# Designing a minibinder against a UspA domain

A tyrosine projects from a helix of this target, beside an open β-strand edge and near a lysine and an arginine. The target is a UspA domain-containing protein from an Acidobacteriota bacterium, and the binder has 63 residues. Every structure and binding verdict here is a computed prediction, with no experiment behind it.

Target: MKALHTALASVDFSHTSSLALDYAKKMTRRFEASLHLLRVVTDADVSPGTEVFLGSSEDTVQQKWVSEATTKLATLCPADEQAALRVQTTVEVGTPFVGIVRYARAHEVDLIVMGTHGRGAVQHLVLGSVAEQIVRQASCPVLTVRNPTHEFKAP

Starting binder: MKYRYIVFDVKKNGTRRIYYLYPSKDLRGTREVLRKFIELIEEEKAENAEEVLEEFERFLEEL

Backbone model:
Amino acid sequence: MKALHTALASVDFSHTSSLALDYAKKMTRRFEASLHLLRVVTDADVSPGTEVFLGSSEDTVQQKWVSEATTKLATLCPADEQAALRVQTTVEVGTPFVGIVRYARAHEVDLIVMGTHGRGAVQHLVLGSVAEQIVRQASCPVLTVRNPTHEFKAP
Amino acid sequence: MKYRYIVFDVKKNGTRRIYYLYPSKDLRGTREVLRKFIELIEEEKAENAEEVLEEFERFLEEL
């Protein structure tokens, strides 16, 4: 009997997101569920409102970012894991927390797994800004993971 | 603003991973996640599994 059907791993390709993905795979296996991988590409370089030269330039940059992310996501799970965990990968462009929350609702995600902080980690915060927005707005539990080995050490 | 969460400070083979679980408004889903998480911690034979289980029980009593 399954209580949960879908786990979502939010991927930004950082070390903490790789730790989160490892755990998402284990949880998905325990629930006999499906694993969704989502990458939301930041749209700073592809904003429609800032393209002043060529519209095709913006589309080309966006396509390049999406293609790169798609390739990276495809490498995160070996083929046997993809089959066993019924892996689905998606790349979106936009604001990370908006894309993640929208995706989770649309796919009836039962668990979101992510890093506690993104690429620009701030050691003084318990929860990074993206994760905080997701925790505030998600309709399912959120599991965050961090690696304590990045603590500062004096020489 | 404070967020309710439970901390799993898992130690195994000299490595450490810290997990934070933030419950949803629907506690049934959160309880299922916690149960499966605990099963995983026990199966991995974390060095501090008993301490983690005690934190889990305290969290459930406060929900």

Initially, the binder's second strand pairs with target Val142, Thr144 and Arg146, while its first helix covers that tyrosine, Tyr23, along with Lys26, Arg30 and Phe31. Each candidate applies binder swaps to the current lead, the best design so far.

## Tyr22Phe/Phe37His/Leu40Ile

This candidate is predicted to bind far worse than the starting design, which stays the lead. Binder Tyr22 packs on target Leu127 and Val135, while Phe37 and Leu40 cover target Tyr23. The swaps remove a hydroxyl, add polarity and move a branch point. No reliable pose emerges to show which matters.

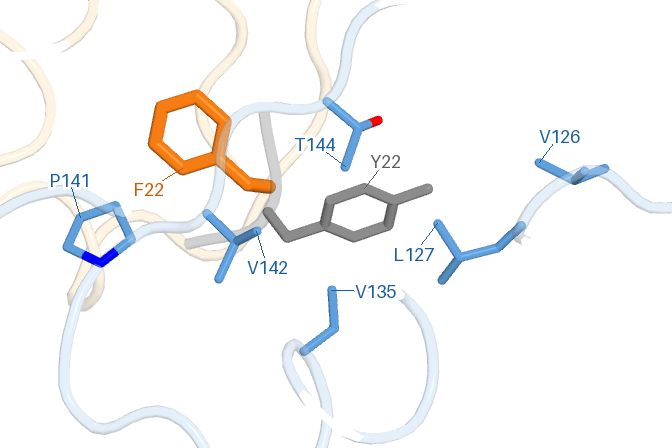
Tyr22Phe, overlaid on the earlier pose near target Leu127, Val135 and Thr144, with the old side chain gray, the new one orange and target residues blue. The close-ups each come from a single predicted structure, whose polar contacts are dashed; only those that persist from model to model count as bonds in the text.

## Leu21Thr/Tyr22Leu/Leu40Ile

This candidate is predicted to bind more tightly and becomes the current lead. The backbone bond to target Val142 passes from binder position 22 to 21, suggesting that the strand slips by one residue. Thr21, whose branched shape suits strands, packs on target Val135 where Leu21 met Leu143, and Leu22 moves to target Pro141. Ile40 keeps target Tyr23 and Lys26 and adds Met27 and Arg30. The credit cannot be divided among the swaps.

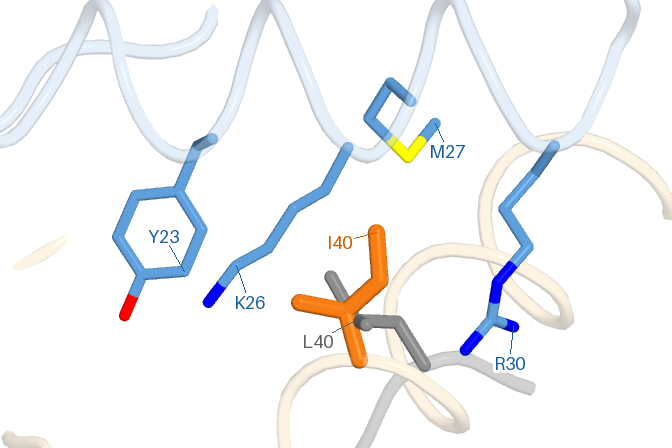
Leu40Ile beside target Tyr23, Lys26, Met27 and Arg30.

## Tyr19Phe/Lys36Met/Glu39Gln

This candidate scores far below the lead and is dropped. Without its hydroxyl, binder position 19 loses a hydrogen bond to the backbone of target Val126. Met36 adds packing on target Arg30, but neutral Gln39 offers that arginine only a hydrogen bond where Glu39 made a salt bridge. The lost charge pair may contribute.

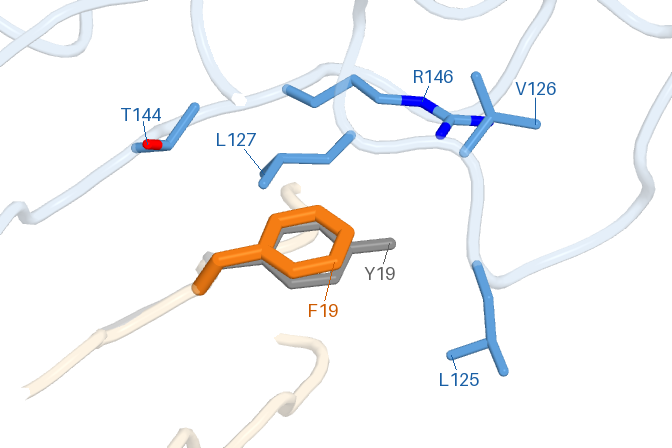
Tyr19Phe near target Val126, Leu127, Thr144 and Arg146.

## Met1Asp/Arg16Leu/Arg17Val

A weaker binder is expected here, so the lead stands. The binder's first residue goes from grazing target Arg136 to no lasting contact. Leu16 still packs on target Tyr23 but cannot hydrogen-bond to it as Arg16 does. Val17 pairs with target Thr144 instead of Arg146, suggesting another, less favorable strand alignment.

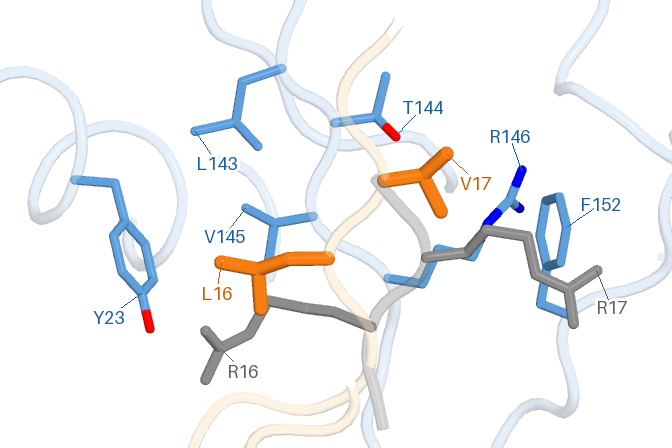
Arg17Val and Arg16Leu near target Tyr23, Thr144 and Arg146, with the old binder overlaid on the new pose.

## Glu32Gln/Glu43Pro/Glu44Ile

The candidate is predicted to bind far more weakly and is discarded, with no dependable pose. In the lead, Glu32 rests on target Ala3 and Phe31, Glu43 pairs with target Arg30, and Glu44 hydrogen-bonds to target Tyr23. Removing three acids beside a basic patch is plausibly costly, and proline may distort the helix.

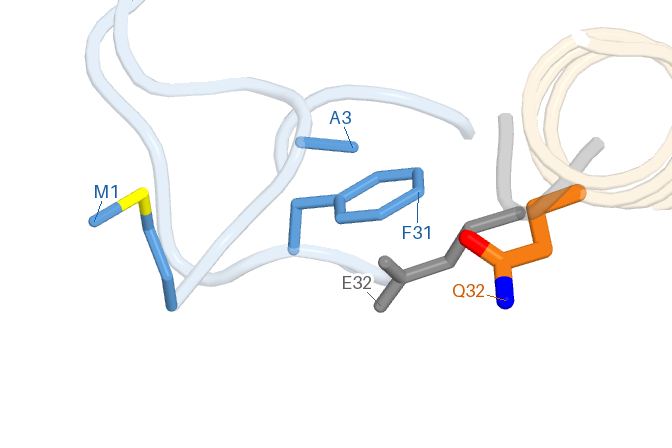
Glu32Gln, overlaid on the earlier pose near target Met1, Ala3 and Phe31.

## Tyr3Met/Lys11Met/Glu39Arg

This set scores far below the lead, which stays. Methionine cannot reproduce binder Tyr3's hydrogen bond to target Glu132, while Lys11 has no steady contact to lose. Arg39 turns a partner of target Arg30 into a like charge. Repulsion is a reasonable guess, though the pose is too uncertain to check.

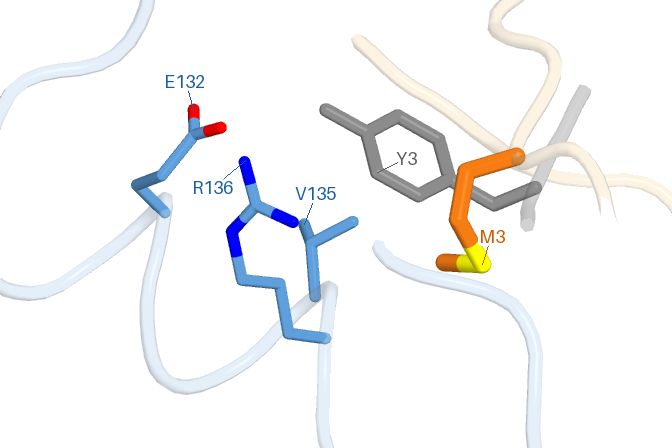
Tyr3Met, overlaid on the earlier pose near target Glu132, Val135 and Arg136.

## Arg16His/Glu32Asp/Ile41Val

This candidate is predicted to bind worse and is set aside. Binder His16 preserves the hydrogen bond to target Tyr23 and adds packing on target Leu19. However, the shorter Asp32 loses target Ala3, and Val41 no longer reaches target Tyr23. Binder Tyr3 also loses its bond to target Glu132. The contacts single out no cause.

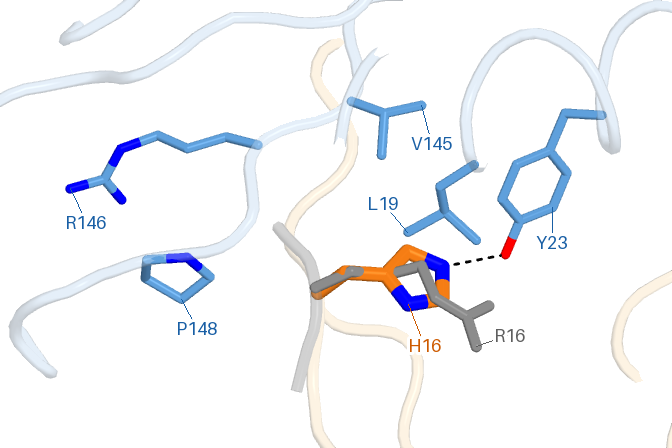
Arg16His beside target Leu19, Tyr23 and Val145.

## Arg17Met/Leu22Lys/Phe37Tyr

These swaps are expected to make a much weaker binder and are not kept. The pose shifts: Met17 lies on target Tyr23 and Val145, handing its position's backbone bond with target Arg146 to binder Arg16. Lys22 trades packing on target Pro141 for hydrogen bonds to the backbone of Arg136 and Ala138. Tyr37 loses the target Tyr23 contact. A disturbed strand alignment may be responsible.

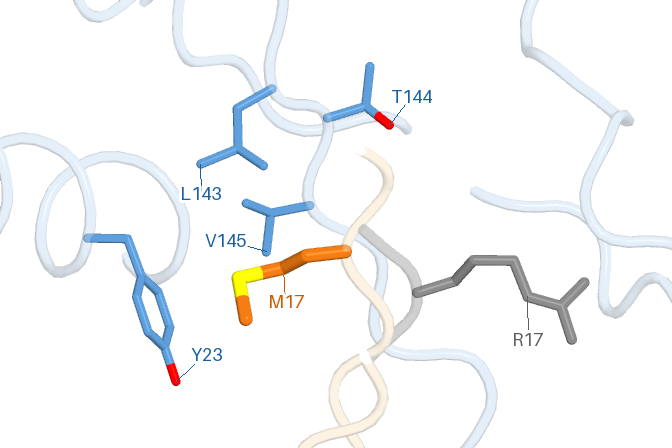
Arg17Met near target Tyr23 and Val145, with the old binder overlaid on the new pose.

## Thr21Ile/Pro23Val/Lys36Ala

The candidate is predicted to bind much worse, leaving the lead unchanged. Ile21 packs on target Leu143, giving up Thr21's contact with Val135 and backbone bond to Val142. Val23 only grazes target Pro141, where binder Pro23 covers Ser139 through Pro141. Ala36 keeps target Phe31 and adds Met27. Binder Ile18 again pairs with target Arg146, so the strand seems to slide back toward its starting alignment.

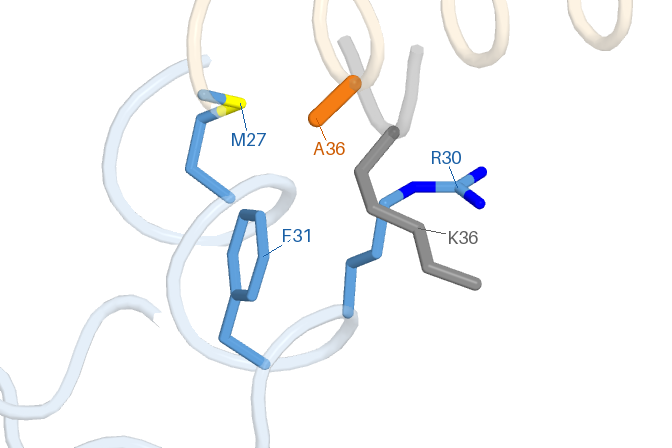
Lys36Ala beside target Met27, Arg30 and Phe31.

## Lys11Arg/Arg17Ala/Val33Ala

This combination scores far below the lead and is dropped without a trustworthy pose. Binder position 11 has no steady target contact in the lead. The alanines trim Arg17, which packs on target Arg146, and Val33, which packs on target Ala3 and Phe31. Packing may therefore suffer on both strand and helix.

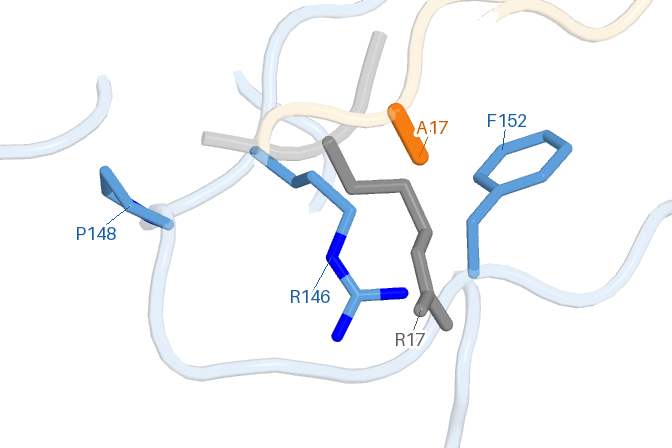
Arg17Ala near target Arg146, Pro148 and Phe152.

## Thr15Val/Arg17Lys/Phe37Glu

The candidate is predicted to bind far more weakly, so the lead holds. The first two swaps are conservative, at binder positions touching target Pro148 and Arg146. Glu37 puts a charge where phenylalanine covers target Tyr23, Met27 and Leu143. That mismatch is the likeliest problem, although no convincing pose confirms it.

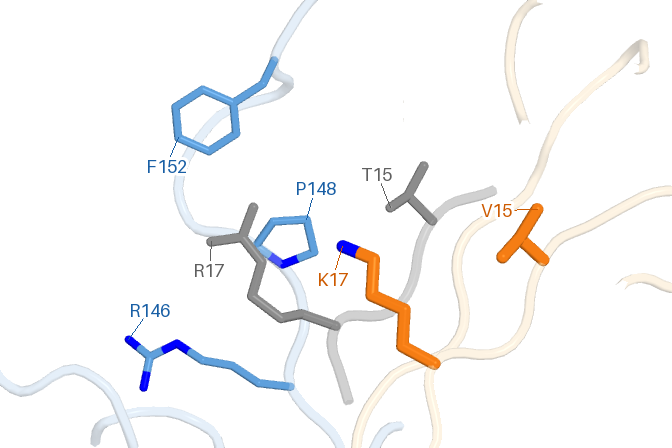
Arg17Lys and Thr15Val, overlaid on the earlier pose near target Arg146, Pro148 and Phe152.

## Thr15Val/Lys36Gly/Ile40Pro

Expected to be a far weaker binder, this candidate is rejected and has no reliable placement. Besides altering the contact with target Pro148, it removes Lys36 from target Phe31 and Ile40 from target Tyr23 and Met27. Glycine and proline both disfavor helices, so the binder's own structure may suffer.

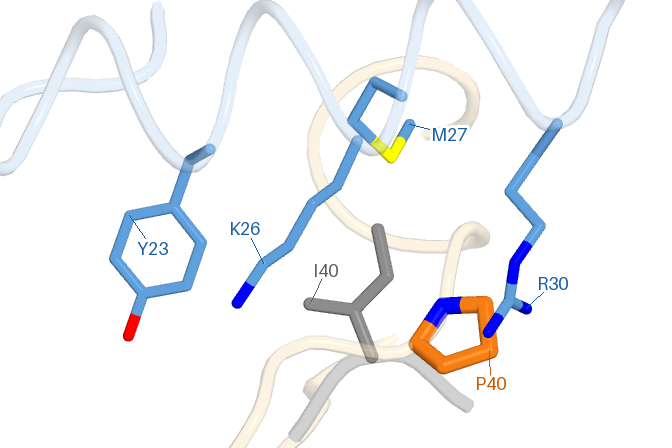
Ile40Pro, overlaid on the earlier pose near target Tyr23, Lys26, Met27 and Arg30.

## Tyr3His/Arg16Phe/Glu44Arg

This one scores far below the lead and goes no further. All three original side chains make hydrogen bonds, Tyr3 to target Glu132 and the others to target Tyr23. Phe16 cannot do so, and Arg44 brings positive charge toward target Lys26. With the pose unresolved, these remain possible explanations only.

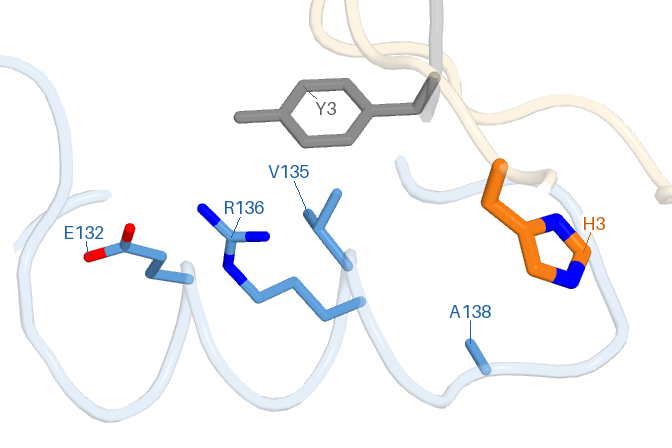
Tyr3His near target Glu132, Val135 and Arg136.

## Tyr20Val/Phe37Leu/Ile40Glu

The candidate is predicted to bind far worse and is not carried forward. Binder Tyr20 covers target Leu111, Pro141 and Leu143, probably more than valine can reach. Leu37 is smaller but still nonpolar, whereas Glu40 places a charge where isoleucine meets target Tyr23 and Met27. No credible pose separates these effects.

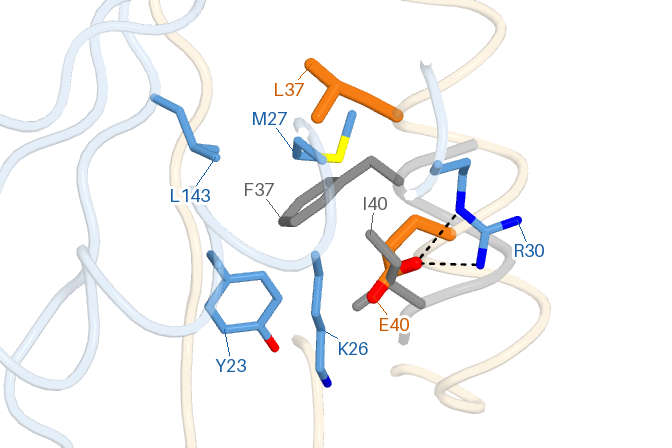
Ile40Glu and Phe37Leu near target Tyr23, Met27, Arg30 and Leu143.

## Tyr19Gln/Phe37Leu/Ile41Met

This candidate is predicted to bind better and takes over as the current lead. Gln19 keeps the backbone bond to target Thr144 and packing on Leu127 but loses the hydrogen bond to Val126, so that bond looks dispensable. Leu37 retains target Met27 and Leu143, while both it and Met41 lose contact with target Tyr23. Binder Val33 newly packs on target Met27, and Lys36 on Arg30. The helix may seat better, but the contacts do not clearly explain the gain.

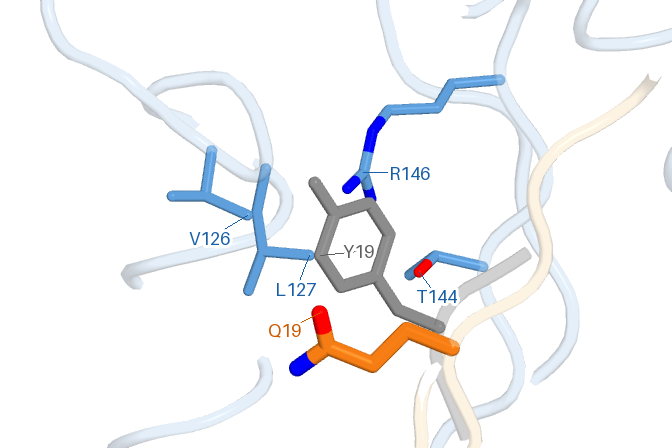
Tyr19Gln near target Val126, Leu127, Thr144 and Arg146.

## Leu37Phe/Glu43Val/Glu44Asn

This candidate scores far below the new lead, which is retained. Phenylalanine has already been tolerated at binder position 37, so suspicion falls on the lost salt bridges from Glu43 to target Arg30 and Glu44 to target Lys26. There is no dependable pose to verify this.

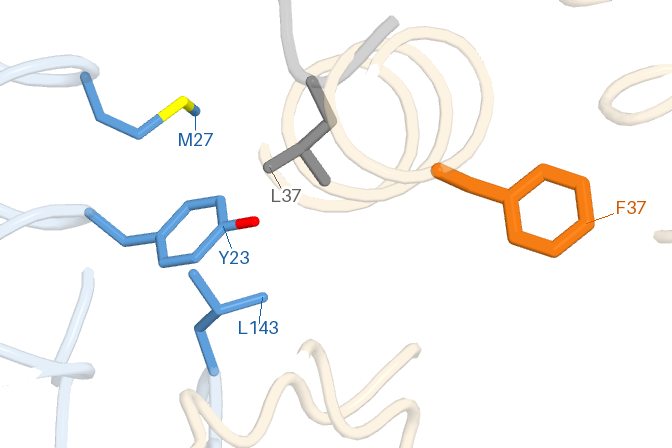
Leu37Phe, overlaid on the earlier pose near target Tyr23, Met27 and Leu143.

## What the predictions favor

The best design carries Tyr19Gln/Leu21Thr/Tyr22Leu/Phe37Leu/Leu40Ile/Ile41Met. It is predicted to bind far better than the start, with a confidently modelled interface.

Final binder: MKYRYIVFDVKKNGTRRIQYTLPSKDLRGTREVLRKLIEIMEEEKAENAEEVLEEFERFLEEL

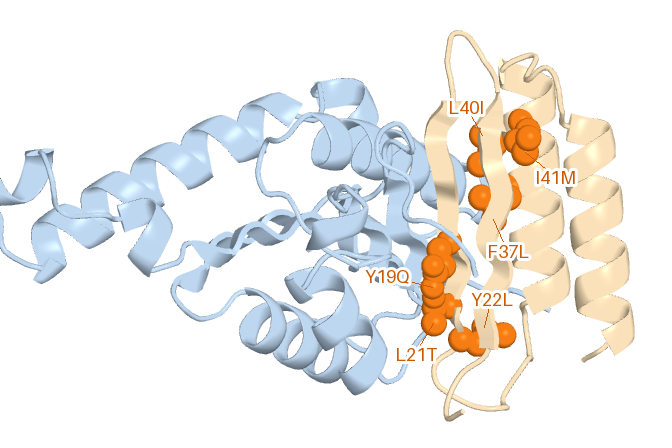
The final complex, with the target pale blue, the binder pale orange and side chains that differ from the start as orange spheres.

The predictions favor a strand whose positions 17, 19 and 21 pair with target Arg146, Thr144 and Val142. Arginine suits position 17, packing on target Pro148 and forming a salt bridge with Glu151 despite the nearby Arg146. Glutamine suffices at 19, and threonine fits at 21. Binder Ile18, Tyr20, Leu22 and Pro23 supply ring and aliphatic packing across target Tyr23, Leu143 and Pro141.

On the helix, they favor nonpolar Val33, Leu37 and Ile40 around target Met27, with Lys36 lying along target Phe31. Glutamates at 39 and 43 complement target Arg30, and one at 44 complements Lys26.

Because the swaps come in groups, the warnings are inferences. The predictions argue against removing or reversing those acids, putting charge at 37 or 40, placing glycine or proline in the helix, and shifting the strand out of this alignment.